# Design review: a nanobody against a DUF6566 domain-containing protein

The target is a DUF6566 domain-containing protein from Burkholderia, and the binder is a nanobody. The site sets two chemical problems side by side. One part is a strand surface of small, mostly nonpolar side chains, which offers shallow greasy cover but few deep pockets. The other is a glycine-rich loop, where much of what a binder can reach is exposed backbone, with charged and polar side chains around it. A binder therefore has to fill the first with well-fitted hydrophobic bulk and answer the second with hydrogen bonds and matched charge.

Structures and binding changes alike are computed, judged by how a structure prediction model rates the interface, and none has been tested in the lab.

Target sequence: MNDIDRTVTSDTYRNHVIAVTVVRGPRGAWLPRVSIAHGEAGHGRALPGQDEPEWPSEAEAVRAGLARGREAIDAGEAPPPA

Starting nanobody sequence: EVQLVESGGGLVQAGGSLRLSCAASGRTSGIFLMGWFRQAPGKERTFVARIFLNIGLTYYADSVKGRFTISRDNAKNTVYLQMNSLKPEDTAIYYCAADSVDNEGDEPEYWGQGTQVTVSS

Predicted structure:
């Protein structure tokens, strides 16, 4: 069986892109890594790391990451357009 | 570590075409965004085009819209910039850039070495 690939899941929201990957957290479950980018930007920005609950599955971590991305976009945290 | 290698630059007459390539290697699995910037002599580096790799969404600077096309070949970890109807004003060093989900900075995370494009009249 091949190694689990760290696939980036992307979704669009309010003229932005949210990109999520998952990593093993310090307690051995799954933690999302989240980046957001304005649809007209030349680069993205990773959301800062926090002490967050780890999730029992990759899918749950991805859903949490997408939700966190939407909250950050609503709060105006994305880099400005290029 | 991610490395970006540009190719395809050169000298071309106004009205001509060039196709730039940028091949990504190393730990590319977290890369979700790639694009092109250019720097003309004595000027700041400016945005040209970018593509979100997973969803294929593109965006272009106004100065190149309709003339340049960015595209991707995910199997080769490569993006391309097709440059048509070239003008002397397009003369610059063209840099490939890429972002992973881990880019915490205010600028693109990875850069290539650049490839010179010179458009003569």
């Amino acid at each position: 069986m091949n190694d689990i690939d760290r696939t980036v899941t992307s979704d669009t929201y309010r003229n932005h892109v949210i990109a999520v990957t998952v990593v093993r957290g310090p307690r051995g479950a799954w933690l999302p890594r989240v980046s957001i980018a304005h649809g007209e930007a030349g680069h993205g920005r990773a959301l800062p790391g926090q002490d967050e609950p780890e999730w029992p599955s990759e899918a749950e971590a991805v859903r949490a990451g997408l939700a966190r991305g939407r909250e950050a976009i609503d709060a105006g945290e994305a880099p400005p357009p290029a | 570590e991610v490395q970006l290698v540009e190719s395809g630059g050169g000298l071309v007459q106004a009205g001509g075409s060039l196709r730039l390539s940028c091949a990504a290697s190393g730990r590319t699995s977290g890369i979700f965004l790639m694009g092109w910037f250019r720097q003309a002599p004595g000027k700041e580096r400016t945005f040209v085009a970018r593509i979100f790799l997973n969803i294929g969404l593109t965006y272009y600077a106004d100065s190149v819209k309709g003339r340049f096309t960015i595209s991707r070949d995910n199997a080769k970890n490569t993006v391309y910039l097709q440059m048509n109807s070239l003008k002397p004003e397009d003369t610059a060093i063209y840099y490939c850039a890429a972002d992973s989900v881990d880019n915490e900075g205010d600028e693109p995370e990875y850069w290539g070495q650049g490839t010179q494009v010179t458009v003569s009249s």

Residues are numbered sequentially along each chain, not by an antibody scheme. On the target, Val8, Val17, Ala19, Ser35 and Ala37 belong to the greasy part, and Gly39 to Arg45 form the loop. In the starting model, the binder's Phe32, Phe52, Ile55 and Val101 cover the strands. Its Arg50, Tyr59, Asp99 and Asp106 work along the loop, while Asp102 pairs with the target's Arg33. This starting nanobody is the first current lead.

Design 1. Four edits go in together: Ser29 to Tyr and Ile55 to Leu, Tyr59 to Arg, and Asp102 to Ser. In the current lead, Ser29 only grazes the target's Asp5 and Arg6, Ile55 lies against Val17, Tyr59 rests on Glu40, and Asp102 forms a salt bridge with Arg33. The combination is predicted to be severely damaging, so the lead stands. The model gives no reliable placement for the new side chains. Serine cannot replace the lost negative charge opposite Arg33, which may contribute, but the four effects cannot be separated.

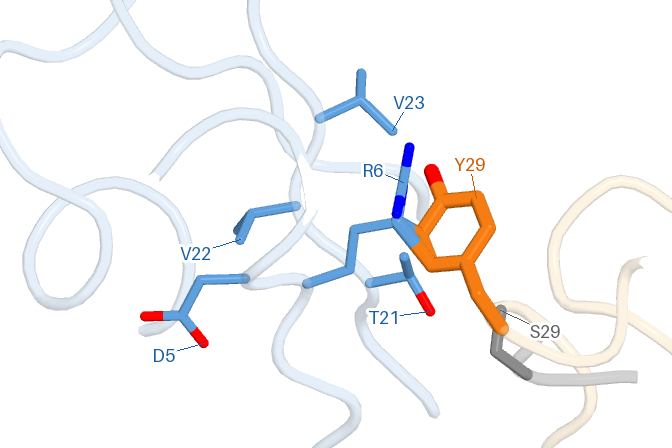
Ser29 to Tyr near the target's Asp5, Arg6 and Val22, with the old side chain in gray, the new one in orange and target residues in blue. Only one of the repeated predictions is pictured each time, with dashes for its possible hydrogen bonds; the text counts only contacts that most of the models share.

Design 2. The single edit is Asn54 to Asp, in CDR2. The asparagine side chain hydrogen-bonds to the backbone of the target's Val8. The edit is predicted to be tolerated, with no clear change in binding, and the current lead is kept. Asp54 now hydrogen-bonds to both the backbone and the side chain of Ser10, and packs against it. Elsewhere, Phe47 loses its contact with Ala82. A plausible reading is that either polar side chain can find a partner along this strand edge.

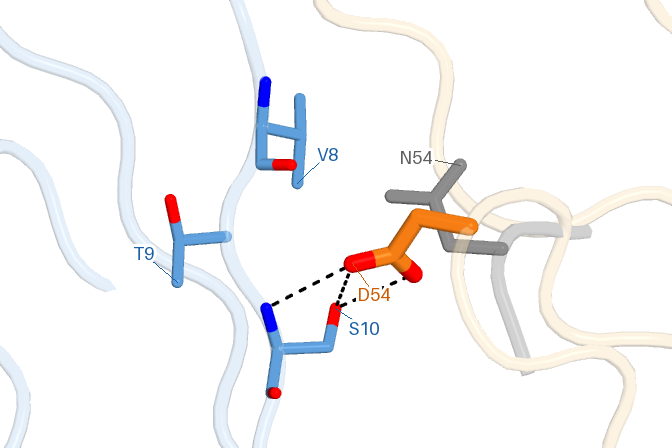
Asn54 to Asp beside the target's Val8, Thr9 and Ser10.

Design 3. Ser100 to Leu changes a small CDR3 residue that makes only light contact with the target's Ser35. The calculation strongly disfavors it, and the lead is unchanged. No trustworthy position emerges for Leu100, so its contacts cannot be described. Leucine is bulkier and greasier than serine, and crowding is a reasonable suspicion, though the model does not show it directly.

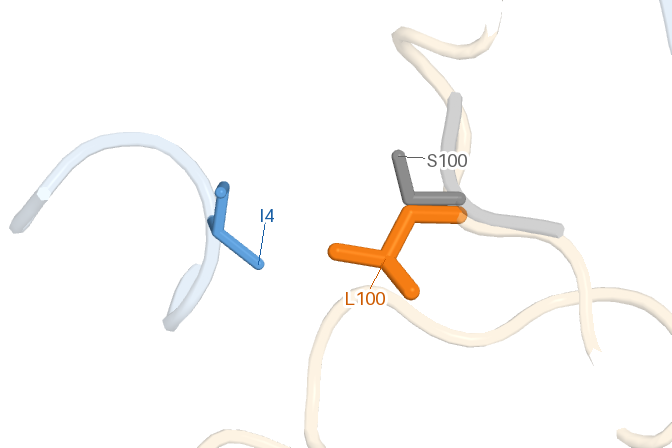
Ser100 to Leu, shown with the target's Ile4.

Design 4. This design combines Leu33 to Phe, Arg50 to Ser, Phe52 to Leu and Tyr59 to Phe. Leu33 packs against the target's His43. The Arg50 side chain hydrogen-bonds to the backbone of Gly39 and Ala41, Phe52 covers Val17 and Ala37, and Tyr59 lies on Glu40. The set comes out far behind in the prediction, and none of it is carried forward. The modelled interface is too uncertain to give new contacts. Serine is much shorter than arginine and would struggle to reach the same loop backbone, but the blame cannot be assigned to any one edit.

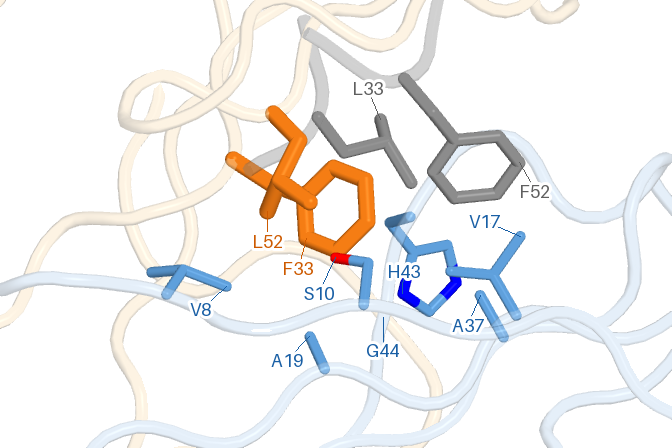
Leu33 to Phe and Phe52 to Leu near the target's Val17, Ala37 and His43.

Design 5. The edits are Gly30 to Asn, Phe32 to Leu, Asn54 to Val and Pro108 to Ser. Gly30 just reaches the target's Val8, Phe32 packs on Ala19 and Ser35, Asn54 hydrogen-bonds to the Val8 backbone, and Pro108 sits against His43. Together they are predicted to bind more weakly, and the current lead remains. Leu32 keeps only light contact with Ala19 and Ser35. Val54 packs on Val8 without the hydrogen bond, whereas Ser108 gains one to the backbone of Gly42. Leu33 also loses His43. Reduced aromatic cover at 32 may matter, but the design does not isolate it.

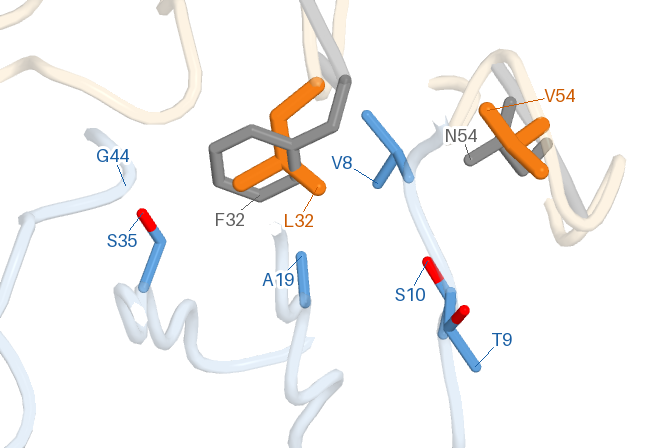
Phe32 to Leu and Asn54 to Val near the target's Val8, Ala19 and Ser35.

Design 6. Tyr59 to Leu is tried alone. The tyrosine lies on the target's Glu40, at the polar loop. By the calculation this edit is heavily disfavored, leaving the lead as it was. The model finds no dependable arrangement for Leu59. Leucine has neither the aromatic ring nor the hydroxyl of tyrosine, and its purely greasy side chain is probably a poor match for a charged neighbor.

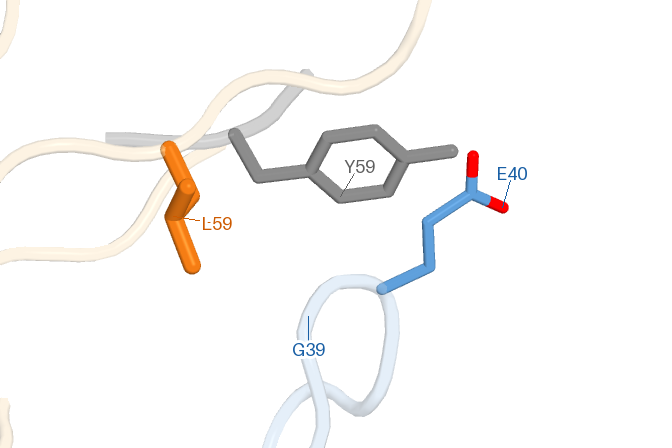
Tyr59 to Leu beside the target's Gly39 and Glu40.

Design 7. Ser29 to Trp is a single edit in CDR1, where serine only skims the target's Asp5 and Arg6. It comes out ahead in the prediction, and Trp29 becomes part of the current lead. The new side chain packs on Thr7. Ile55 also gains contact with Ser10, and Val101 with Arg33 and Val34. The likely reason is size: tryptophan offers a broad aromatic surface where serine offers very little.

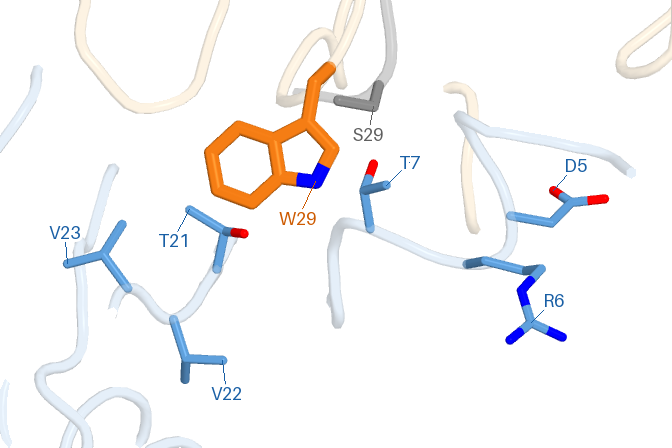
Ser29 to Trp near the target's Asp5, Arg6 and Thr7.

Design 8. On the Trp29 background, Phe32 to Trp is joined by three CDR3 edits: Glu104 to Gln, Gly105 to Gln and Glu107 to Met. Phe32 packs on the target's Ala19 and Ser35. The CDR3 residues make only light contact, Glu104 with Ala46, Gly105 with His43 and Gly44, and Glu107 with His43. The group is predicted to be advantageous, and all four edits join the lead. Trp32 spreads over Val8, Val17, Ala19, Ser35, Ile36 and Ala37, while the three CDR3 positions still touch lightly. The larger aromatic surface is the most visible gain, but the edits were not tested apart.

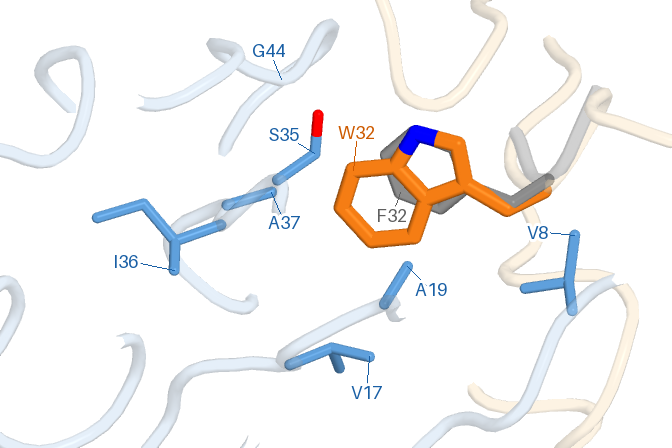
Phe32 to Trp across the target's Val8, Val17, Ala19, Ser35 and Ala37.

Design 9. The edits are Leu33 to Ser, Phe52 to Leu, Asn54 to Asp and Met107 to Glu. In the current lead, Leu33 packs on the target's His43, and Phe52 on Val17, Ala37 and Gly39. Asn54 hydrogen-bonds to the Val8 backbone and packs on Ser10, and Met107 brushes His43. The combination is predicted to bind much more weakly, so the lead holds. Ser33 has no steady target contact, and Leu52 keeps only Val17. Asp54 hydrogen-bonds to Ser10, and the backbone of Glu107 bonds to His43. Lost hydrophobic cover at 33 and 52 is the likelier problem, though the two are not separated.

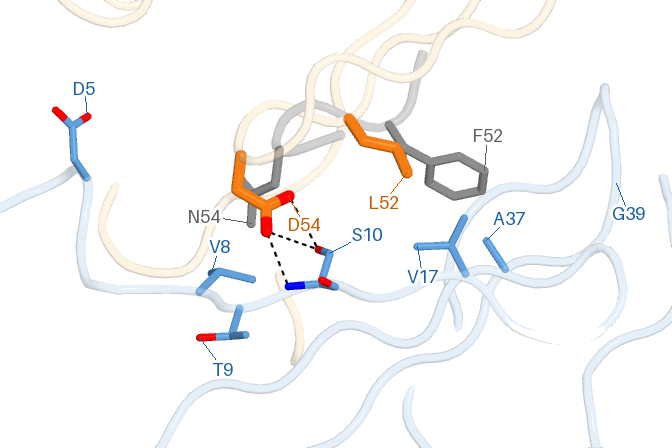
Asn54 to Asp and Phe52 to Leu near the target's Val8, Ser10, Val17 and Ala37.

Design 10. Ile55 to Val is a small single edit in CDR2, where isoleucine packs on the target's Val17. The prediction puts it level with the current lead, which is retained. Val55 still packs on Val17 and also touches Ser10. The two side chains are both greasy and differ by only one carbon, which probably explains the small effect.

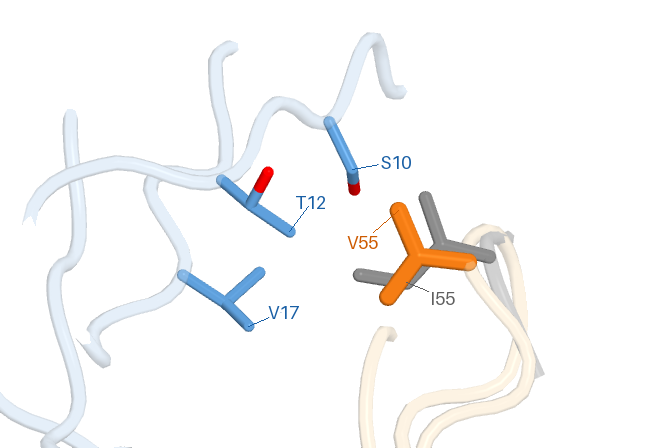
Ile55 to Val near the target's Ser10, Thr12 and Val17.

Design 11. Here Leu33, Asp99 and Asp106 all become Glu, and Ser100 becomes Phe. Leu33 packs on the target's His43. Asp99 also packs there and hydrogen-bonds to the Gly44 backbone. Ser100 barely meets Ser35, while Asp106 pairs with Arg45 and bonds through its own backbone to His43. The calculation disfavors the set by a wide margin, and the lead is untouched. Glu33 hydrogen-bonds to the Gly44 backbone, Glu99 merely packs on Gly44, and Phe100 still makes only slight contact. Glu106 keeps the backbone bond but not the salt bridge. Glutamate has aspartate's charge on a longer side chain, and that extra length may not suit these positions.

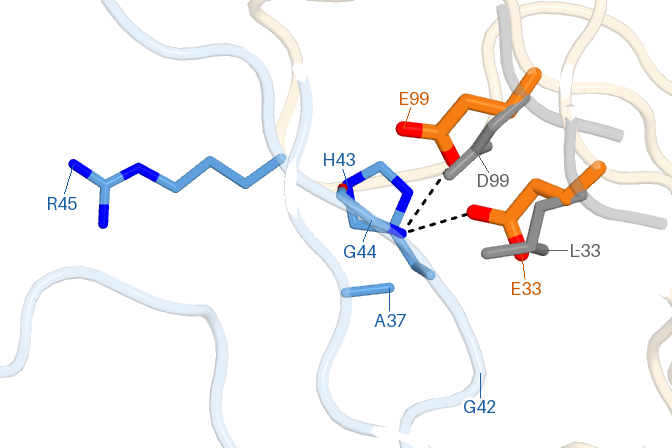
Asp99 to Glu and Leu33 to Glu near the target's His43 and Gly44.

Design 12. Phe52 to Ile, Tyr59 to His, Asp99 to Leu and Gln104 to Leu are made together. Phe52 covers the target's Val17, Ala37 and Gly39, and Tyr59 rests on Glu40. Asp99 packs on His43 and hydrogen-bonds to the Gly44 backbone, while Gln104 only grazes Ala46. The design is predicted to be severely damaging, and the lead carries on without it. Its contacts cannot be read with confidence. Leucine at 99 cannot form the side-chain hydrogen bond that aspartate makes, which is one probable cost among several possible ones.

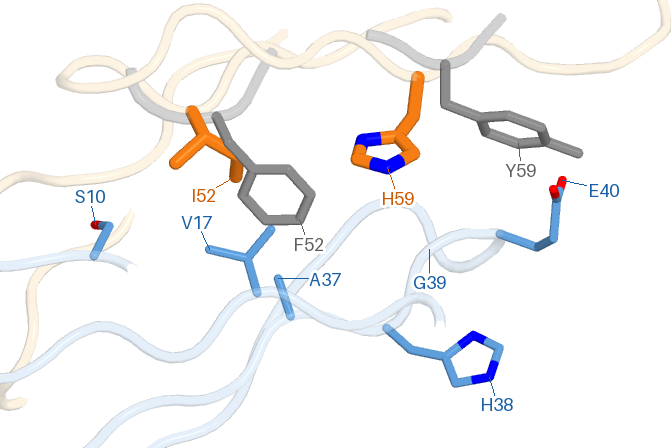
Phe52 to Ile and Tyr59 to His near the target's Val17, Ala37 and Glu40.

Design 13. Asp106 to Leu is tested alone. The aspartate forms a salt bridge with the target's Arg45, and its backbone hydrogen-bonds to His43. The edit falls far behind in the prediction, so Asp106 stays. Leu106 keeps the backbone bond and packs on Arg45, but the salt bridge is gone. Losing a negative charge opposite a positive one is the simplest explanation.

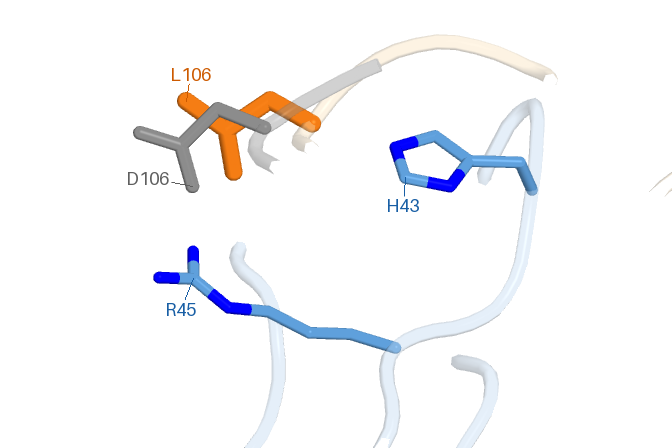
Asp106 to Leu beside the target's His43 and Arg45.

Design 14. Trp32 to Leu, Asp99 to Arg, Asp102 to Thr and Asn103 to Ile form the next set. Trp32 covers six target residues from Val8 to Ala37, and Asp99 packs on His43 and hydrogen-bonds to the Gly44 backbone. Asp102 pairs with Arg33, while Asn103 shares a backbone-to-backbone hydrogen bond with Ala46. Predicted binding is much weaker, and the lead does not move. The interface is not resolved well enough to list replacements. The set removes a broad aromatic surface and two negative charges, all plausible losses, but their shares are unknown.

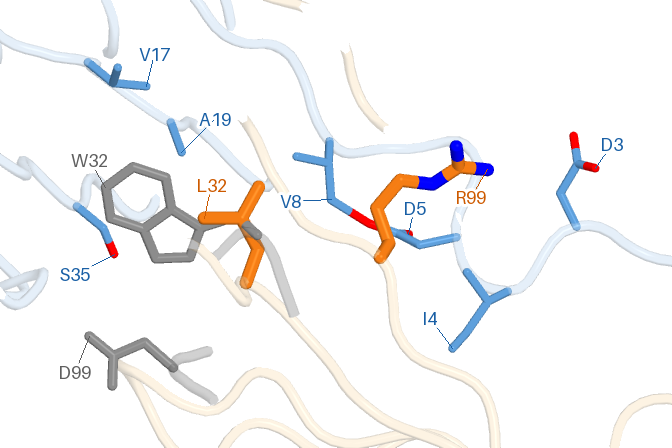
Trp32 to Leu and Asp99 to Arg near the target's Val8, Val17, Ala19 and Ser35.

Design 15. Asp99 to Ser is a lone edit at the residue that packs on the target's His43 and hydrogen-bonds to the Gly44 backbone. It is predicted to be damaging, and the current lead keeps its aspartate. Ser99 only brushes His43 and makes no hydrogen bond to Gly44. Phe47 also loses Gly42 and Ala82, although Trp32 gains Gly44. Serine is polar but shorter and uncharged, so it probably cannot do the same work.

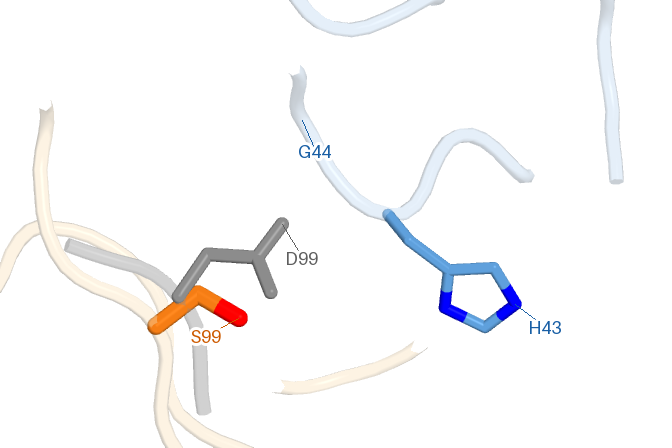
Asp99 to Ser beside the target's His43 and Gly44.

Design 16. Tyr59 to Ser again changes the residue that lies on the target's Glu40. The edit comes out behind in the prediction, and Tyr59 remains in the lead. Ser59 has only faint contact with Gly39 and Glu40, while Arg50 shifts its packing from Gly42 to Ala41. Serine keeps a hydroxyl but loses the ring, which suggests that polarity without aromatic surface is not enough here.

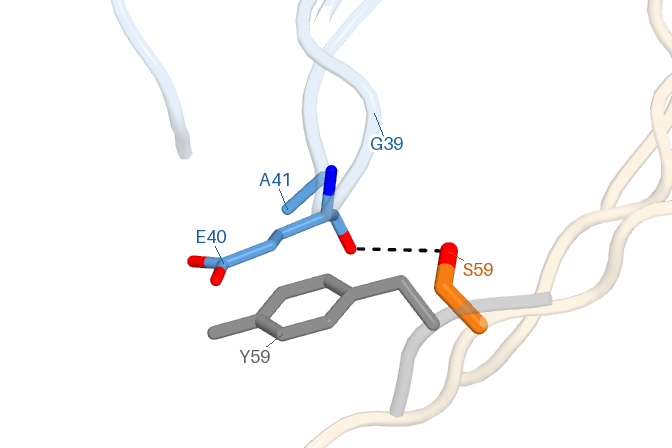
Tyr59 to Ser near the target's Gly39, Glu40 and Ala41.

Design 17. Val101 to Ala trims a central CDR3 side chain. Valine packs on the target's Val8, Thr21, Arg33, Val34 and Ser35, and its backbone hydrogen-bonds to Ser35. The calculation strongly disfavors the edit, so valine is retained. Ala101 keeps the backbone bond but none of that packing. New contacts from Ile31 and Leu53 to Ile4 do not compensate. The smaller side chain probably leaves the middle of the interface underfilled.

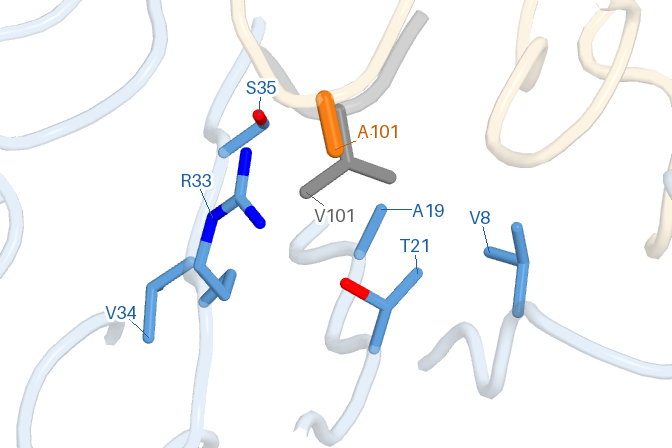
Val101 to Ala among the target's Val8, Thr21, Arg33, Val34 and Ser35.

Design 18. Leu33 to Val shortens the CDR1 side chain that packs on the target's His43. It is predicted to bind more weakly, and the lead is unaltered. Val33 has no lasting contact with the target. Phe47 loses Gly42, Val101 loses Arg33, and Tyr59 packs on Gly39 instead of Glu40. Valine is still greasy, so the shorter reach is the likely fault.

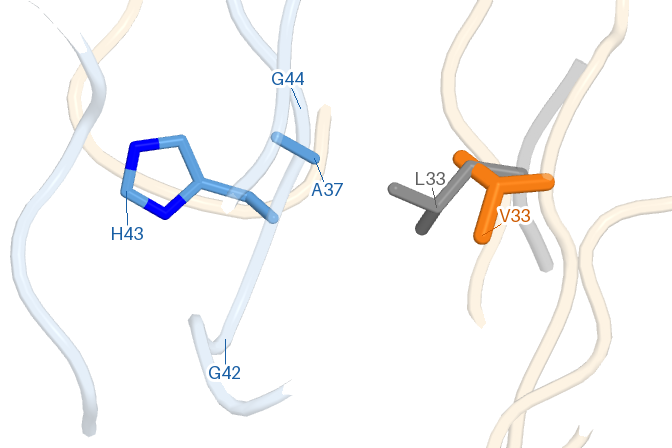
Leu33 to Val near the target's Ala37, His43 and Gly44.

Design 19. The edits are Phe52 to His, Tyr59 to Lys, Ser100 to Glu and Asp106 to Glu. Phe52 covers the target's Val17, Ala37 and Gly39, and Tyr59 lies on Glu40. Ser100 just meets Ser35, and Asp106 pairs with Arg45 while its backbone bonds to His43. The group is predicted to be profoundly damaging, and the current lead survives intact. No firm contacts can be assigned. Histidine is more polar than phenylalanine and so less suited to a greasy patch, but this is only one of four changes.

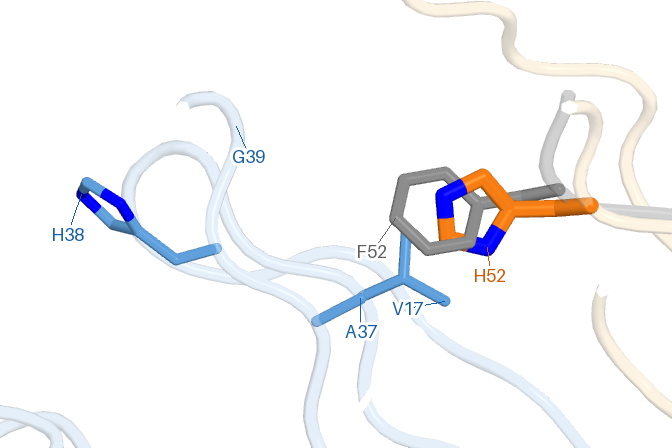
Phe52 to His near the target's Val17, Ala37 and Gly39.

The overall best is therefore the lead set by Design 8, which carries Trp29, Trp32, Gln104, Gln105 and Met107. It is predicted to bind far more tightly than the starting nanobody, with moderate confidence in the modelled interface.

Final nanobody sequence: EVQLVESGGGLVQAGGSLRLSCAASGRTWGIWLMGWFRQAPGKERTFVARIFLNIGLTYYADSVKGRFTISRDNAKNTVYLQMNSLKPEDTAIYYCAADSVDNQQDMPEYWGQGTQVTVSS

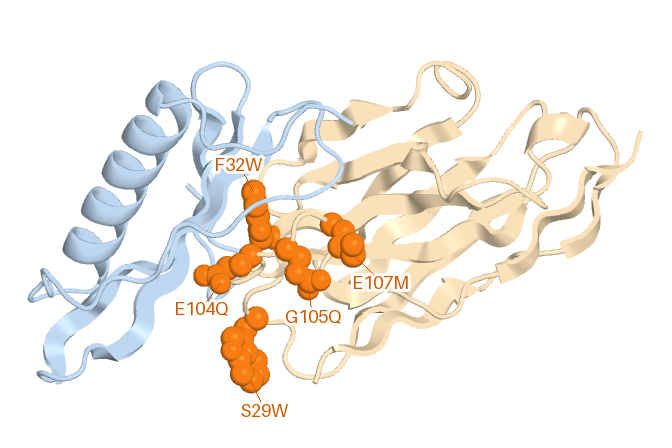
The whole final complex, with the target in pale blue, the binder in pale orange, and the side chains that differ from the start as orange spheres.

What this target wants from a binder, as far as the predictions favor anything, is hydrophobic cover on the strands and precise polar contacts at the loop. On the strands, Val101 has the clearest support, because trimming it alone is costly. A broad aromatic at 32 is favored, although Trp32 arrived with three other edits. Phe52 also looks valuable, but each of its replacements came in a group. Position 55 accepts either isoleucine or valine. Trp29 helps when added alone, yet it is not among the main contacts of the final model, so its benefit is less well explained.

At the loop, the predictions favor leucine at 33 to reach His43, and tyrosine at 59, where neither leucine nor serine suffices. They favor aspartate at 99 for the Gly44 backbone and at 106 for Arg45. Asp102 opposite Arg33 and Arg50 along the loop backbone make sensible contacts, but neither was tested alone. Position 54 accepts asparagine or aspartate.

The main things to avoid are shrinking the central hydrophobic residues, removing the negative charge at 106, and placing leucine at 100. Larger or charged residues at 100 also fared badly, though only within groups. Gln104, Gln105 and Met107 are best treated as passengers of unknown value until each is tested separately.